The target is glutamine--fructose-6-phosphate transaminase (isomerizing) from Methanothrix.

Target sequence: MVGIIGYIGEEEAKPILLQGLKNLESMDYDSLGLATLSDRLFIAKSVGKLDGAIDDLLKEFEGNIGIAHTRRATHGHICVANAHPHTDCKNRVAIVHNGVIENHKELKEELLSRGHIFTSSTDSEVIAHLIEEGLKAGRSFIAACMDAFKRLQGCYALLVISPDARRLVAFRKDLPLVVGVAEGGIIFASDASVLLQWTPKMIYLQNNDVAVACKKELVLRNLIDGEEE

Starting nanobody, numbered sequentially along the chain: EVQLVESGGGLVQPGGSLTLSCAASGFKFRFSWMAWYRQAPGKKRELVAGILSEDIITYDDSVKGRFTISRDNAKNSVYLQMNSLRAEDTAVYYCARSESYSWDSPPDVWGQGTLVTVSS

Backbone model:
Amino acid sequence: MVGIIGYIGEEEAKPILLQGLKNLESMDYDSLGLATLSDRLFIAKSVGKLDGAIDDLLKEFEGNIGIAHTRRATHGHICVANAHPHTDCKNRVAIVHNGVIENHKELKEELLSRGHIFTSSTDSEVIAHLIEEGLKAGRSFIAACMDAFKRLQGCYALLVISPDARRLVAFRKDLPLVVGVAEGGIIFASDASVLLQWTPKMIYLQNNDVAVACKKELVLRNLIDGEEE
Amino acid sequence: EVQLVESGGGLVQPGGSLTLSCAASGFKFRFSWMAWYRQAPGKKRELVAGILSEDIITYDDSVKGRFTISRDNAKNSVYLQMNSLRAEDTAVYYCARSESYSWDSPPDVWGQGTLVTVSS
């Protein structure tokens, strides 16, 4: 059982993410983490439940954009390195992910051959490195995300942030992801019940839907609808 | 080409009802924020109601409880059910679209408008 929370808006992300993680505390999970974004990424991860030790790690966190995750291990050992968020080689991208990337071995082999360095044993980390590849090739953040998502096989709900774009990108296939529209911000969660404390105004993303949010704007599209496959 | 075509306007007595319809074409309808605006003589065009999804709907305070916006994504249409009409509801009503849901951005596409007149 895993939980995803995201926020972008006018308020500081940290209190919102912590409240969302607390709301998920009734779930059985073995690790957690969050990232916030101002001019740079702030990331903290911990094994176990939300407690005072992570508060010390969070003291310097700032920014109005953020993502958080609770993990119950499906790939890799229970350790801090395997907790979400995961990043690319240069800490330009942070992601949180529920699900299984079935082609992760093939993708990882390709990325390793191109010099990527992995810090976890999870299937999820490939997503951050794929987005890094697009950014290195000069693609915009949104285009790099879309290109990476098209290469994934499996089931997923995921959120992506980067200091390069000050946007939050959400994507899902076969796992739930809900967008809440609140006064002053947009909140994302893997479970609609988590969002109710902030807003009843929700969009339930459909398979292959992509949501791109900035401070006061939300754009929705589908990864495959515009392509006419 | 993107098009919005309104229909359903007309003359109605106070307390009456009308349904406005807007047929949309040329874009991915279910992702768009759709809205009705109105412009009374000598006034600015103002938001009446907007809809992004079945759970995300906005109404101007002056029409809450009397007007209902809805959409049918299969028919690429948005509707405005107007009940308990008052003289101050007299205006040209416009269907509008935005590619994004935004607090600060005006719609980027407008229909031609349909006149609603509420008078005895």

All structures and binding effects here are computed, not measured, and may be mistaken.

## Mutant 1: S100R and Y101W

We begin in the binder's CDR3 with S100R and Y101W. S100 lies against the target's E217 and hydrogen-bonds to it. Y101 rests on the target's V181 and makes a backbone-to-backbone hydrogen bond with L218.

We score this mutant, and the predicted verdict is inconsequential, so the starting design remains our baseline. R100 forms a salt bridge with target E217 and reaches V219, without evident benefit. W101 keeps the tyrosine's contacts, which suggests that either large ring fits.

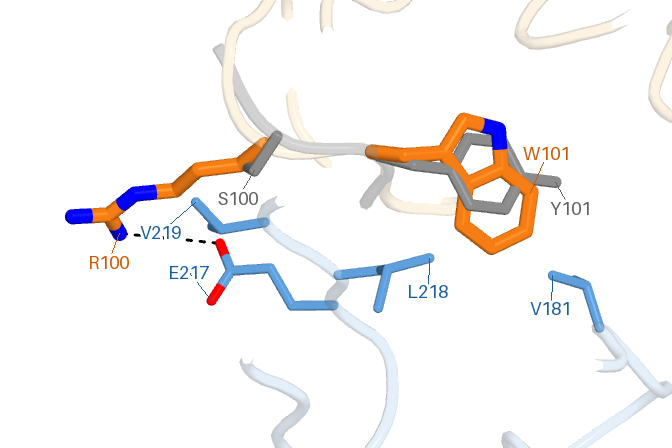
S100R and Y101W are shown with old side chains in gray, new ones in orange, and target V181, E217, L218 and V219 in blue. Dashes in these pictures mark polar contacts in a single prediction; the text goes by what most predictions agree on, which may be fewer bonds.

## Mutant 2: K28T and Y101W

Now Y101W, beside target V181, comes with K28T in CDR1, where the lysine forms a salt bridge with target D225.

The pair likely makes a looser binder than the baseline, and we leave it behind. The mutant cannot be placed reliably on the target. Threonine cannot keep the salt bridge, which may matter in this background, but K28T is not tested alone.

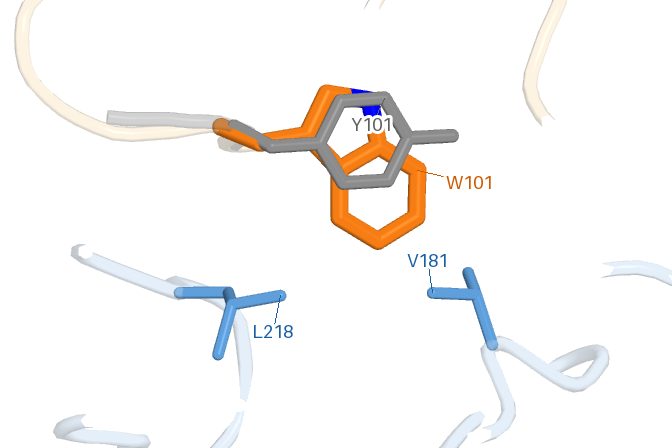
Y101W is shown with target V181 and L218.

## Mutant 3: R30I and S100G

R30I replaces the CDR1 arginine that pairs with target D209, and S100G removes the hydroxyl that bonds to target E217.

Our model estimates that these substitutions greatly diminish binding. It offers no dependable structure, but neither new side chain can make its predecessor's polar contact, so both losses may contribute.

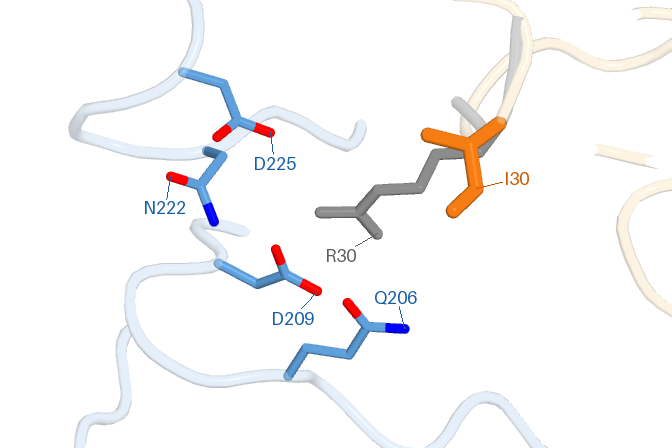
R30I is laid onto the baseline's pose, near target Q206, D209, N222 and D225.

## Mutant 4: R30E and Y101V

Here R30E reverses the charge facing target D209, while Y101V puts a small branched side chain in place of the ring on target V181.

Predicted affinity turns out far lower, and the binding geometry is uncertain. Glutamate plausibly repels the target's aspartate, and valine may cover too little of the hydrophobic surface.

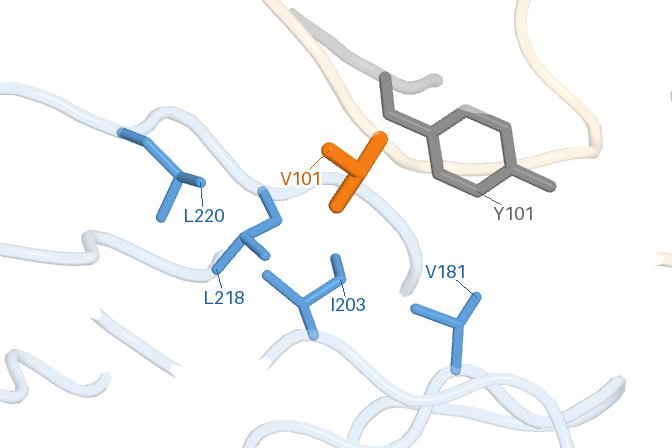
Y101V appears with target V181, I203, L218 and L220.

## Mutant 5: R30N and D55I

R30N makes the partner of target D209 a neutral amide. D55I changes a CDR2 aspartate that only grazes the target's K201, M202 and Y204.

On the prediction, I'd call this pair a loser for binding by a wide margin. With no trustworthy pose, I can only suspect the missing salt bridge, and the isoleucine may share the blame.

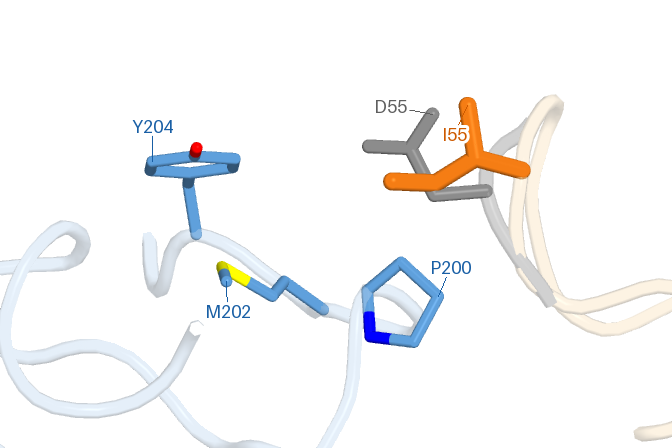
D55I is overlaid on the baseline's pose, beside target P200, M202 and Y204.

## Mutant 6: F31Y, Y101W and P106V

F31Y adds a hydroxyl to the CDR1 ring lying on target L220, R221 and N222. Y101W enlarges the ring on target V181, and P106V changes a CDR3 residue with no lasting target contact.

Modelled binding stays about level, so we keep the baseline. Y31 adds hydrogen bonds to target D209 and N222, W101 preserves the old contacts, and V106 still finds no steady partner. The binder's R30 also settles against target Q206, and its D55 against target K201. Perhaps the new hydrogen bonds merely repay the cost of taking polar groups out of water.

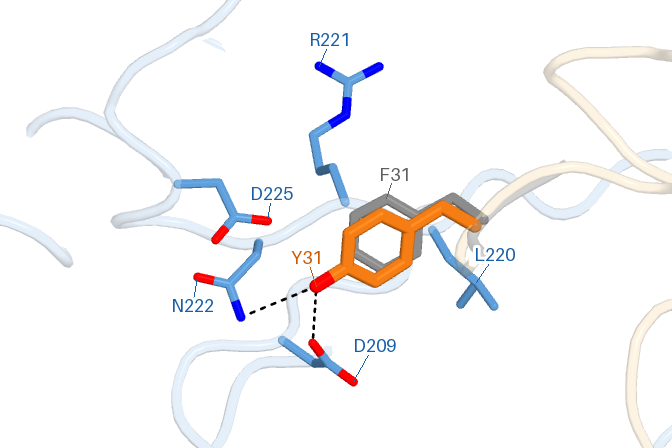
F31Y is shown among target D209, L220, R221, N222 and D225.

## Mutant 7: R30S and S102G

R30S shortens the side chain that reaches target D209. In CDR3, S102G removes a hydroxyl bonded to the backbone of target K216.

The computed verdict is strongly detrimental. No clear pose emerges, but losing a polar anchor from each of two loops is a reasonable explanation.

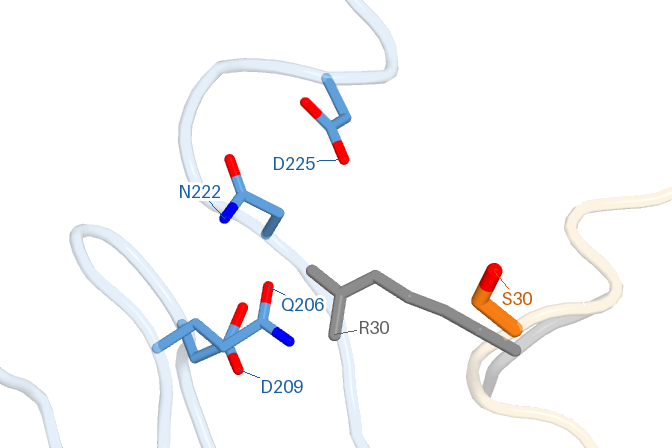
R30S is placed on the baseline's pose, with target Q206, D209, N222 and D225.

## Mutant 8: R30E and Y101P

R30E again sets an acid opposite target D209, this time with Y101P, at the position whose backbone pairs with target L218.

The result is expected to be a much looser binder, with no reliable placement. Besides the likely charge repulsion, proline lacks an amide hydrogen and restricts the backbone, so it could disrupt pairing with the target's strand.

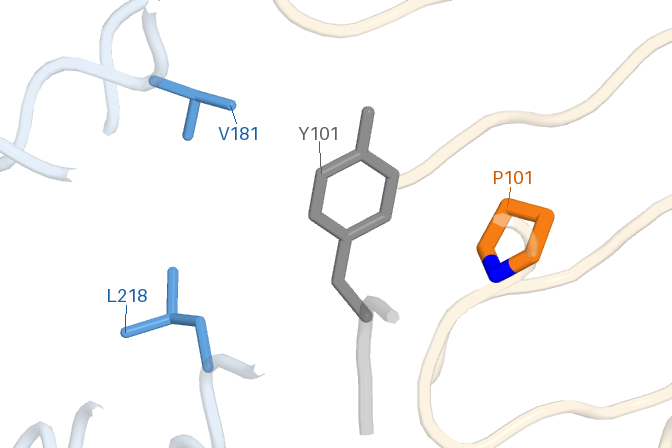
Y101P is superimposed on the baseline's pose, next to target V181 and L218.

## Mutant 9: D55E and Y101H

D55E lengthens the acid that brushes target K201, M202 and Y204. Y101H makes the ring on target V181 smaller and more polar.

Our model estimates sharply diminished binding, even with the binder's R30 intact. Histidine may suit the hydrophobic patch poorly, but we have no dependable contacts to explain the result.

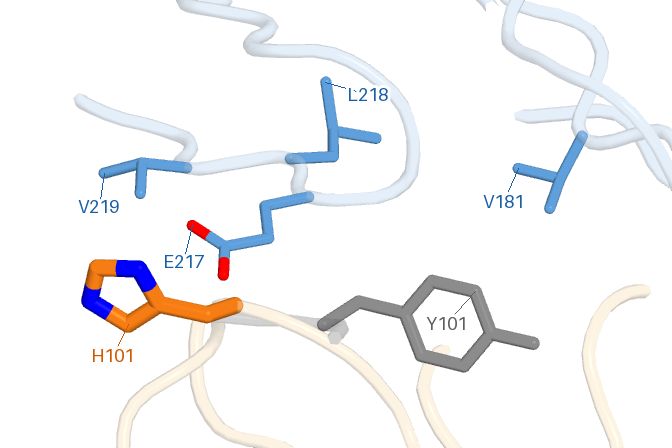
Y101H is drawn with target V181, E217, L218 and V219.

## Mutant 10: R30K and D55L

R30K offers target D209 a different positive group, and D55L makes the light contact near target M202 hydrophobic.

Computed affinity turns out lower, though the drop is smaller than for the other mutants at position 30. The pose is again unresolved. Charge may preserve some attraction while arginine's reach and forked tip fit better, although the accompanying substitutions blur that comparison.

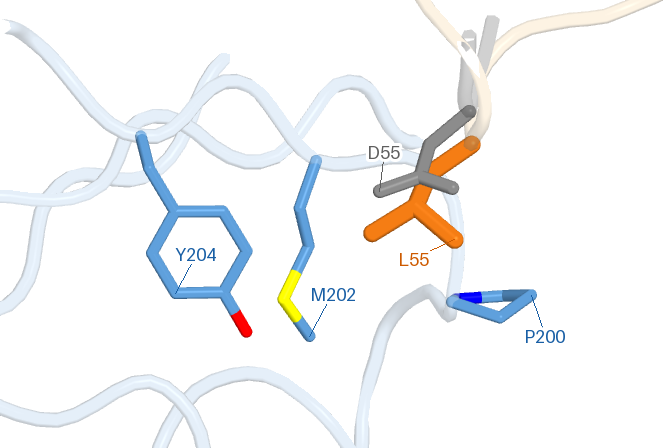
D55L is shown beside target P200, M202 and Y204.

## Mutant 11: F31E and S102H

F31E puts an acid where the ring meets target L220, R221 and N222. S102H puts a ring where serine bonds to the backbone of target K216.

I'd call this a heavy loser for predicted binding. Lacking a credible structure, I infer that charge is unwelcome against the target's L220, or that histidine crowds its neighbors.

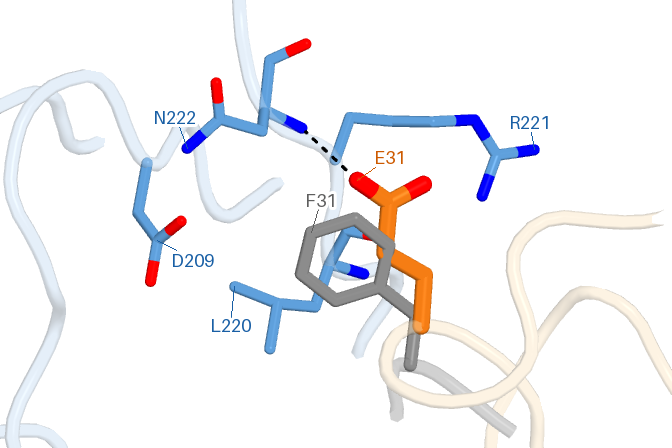
F31E appears with target D209, L220, R221 and N222.

## Mutant 12: S53N and D55A

S53N and D55A both fall in CDR2. S53 skims the target's M202 and I203, and D55 its K201, M202 and Y204.

Predicted binding rises, and this mutant becomes the baseline. N53 hydrogen-bonds to the backbone of target M202, while A55 only brushes P200, K201 and M202. Asparagine's extra reach may be the reason, though trimming the aspartate could also help.

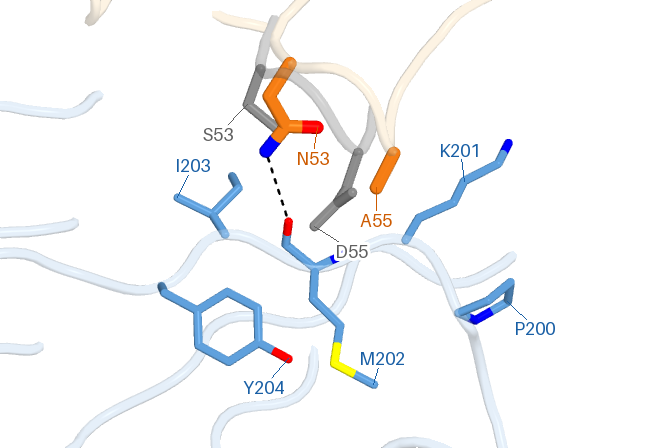
S53N and D55A are shown along target P200, K201, M202, I203 and Y204.

## Mutant 13: K28T and F31L

To that baseline we add K28T and F31L. K28 has its salt bridge to target D225, and F31 now lies against target D209, L220, R221 and N222.

The predicted verdict is beneficial, and both substitutions carry forward. T28 hydrogen-bonds to target D225, and L31 holds on to L220, R221 and N222. The binder's R30 picks up target Q206, and its L52 picks up target L220. However, its W103 loses contact with target V181 and I186, along with a backbone bond to K216.

Leucine apparently supplies enough hydrophobic packing, but this mixed exchange doesn't readily explain the gain. K28T also appeared in the poorer mutant 2, so we can't call it helpful in itself.

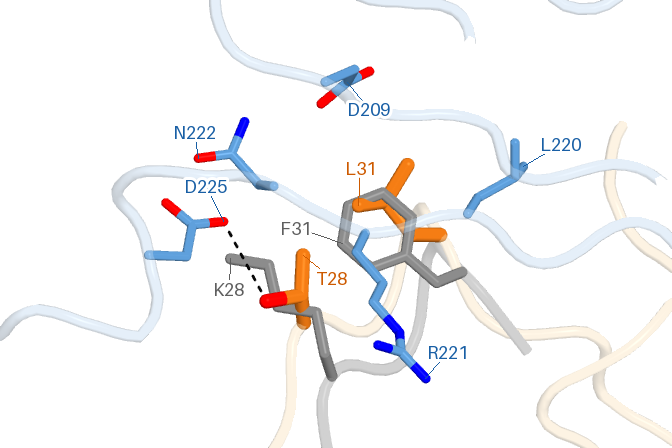
K28T and F31L are drawn with target D209, L220, R221, N222 and D225.

## Mutant 14: S100R, Y101W and P106K

Next come S100R, Y101W and P106K. In the current baseline, S100 touches target E217, Y101 meets target V181 and L218, and P106 has no steady partner.

Together they likely make a tighter binder, and we keep all three. R100 forms a salt bridge with target E217 and leans on V219, W101 retains the tyrosine's contacts, and K106 makes no persistent contact. The binder's W103 regains target V181 and adds K201, while its L52 lets go of target L220. Since S100R with Y101W was neutral earlier, the gain may depend on P106K or on the changed background.

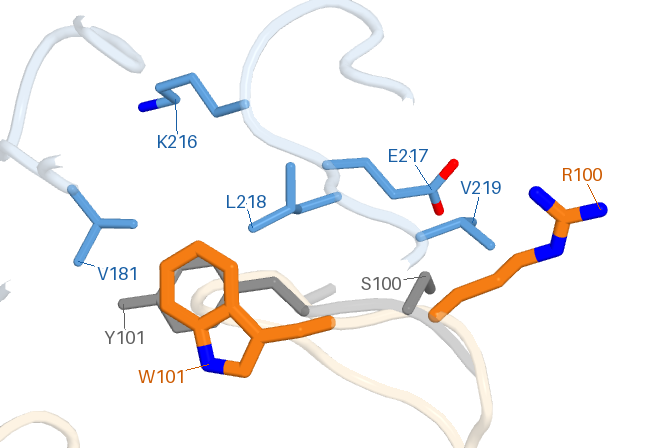
S100R and Y101W are shown with target V181, K216, E217, L218 and V219.

## What this target wants

Mutant 14 is the best design overall, predicted to bind far better than the start. It carries K28T, F31L, S53N, D55A, S100R, Y101W and P106K.

Final sequence: EVQLVESGGGLVQPGGSLTLSCAASGFTFRLSWMAWYRQAPGKKRELVAGILNEAIITYDDSVKGRFTISRDNAKNSVYLQMNSLRAEDTAVYYCARSERWSWDSKPDVWGQGTLVTVSS

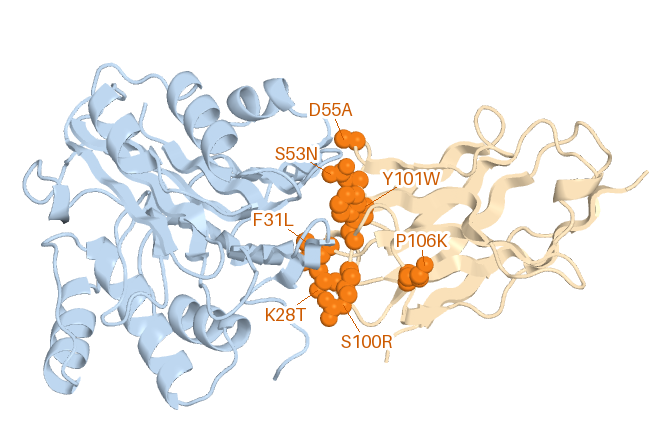
The final complex shows the target in pale blue, the binder in pale orange, and side chains changed from the start as orange spheres.

In this confidently modelled interface, all three binder loops engage the target's strands. In CDR1, the predictions favor arginine at 30, facing target D209, and a hydrophobic side chain at 31, against target L220. In CDR2, they favor asparagine at 53, bonding to the backbone of target M202, together with alanine at 55. The binder's L52 and I56, never varied, cover target I203.

In CDR3, they favor a large aromatic at 101, which joins W103 on target V181 while its backbone pairs with target L218. Arginine at 100 complements target E217, though that salt bridge does not guarantee a gain.

The predictions argue against replacing the binder's R30, putting an acid at 31, using valine, proline or histidine at 101, or placing glycine at 100 or 102. Every substitution was tested in company, so these preferences remain inferences from combinations.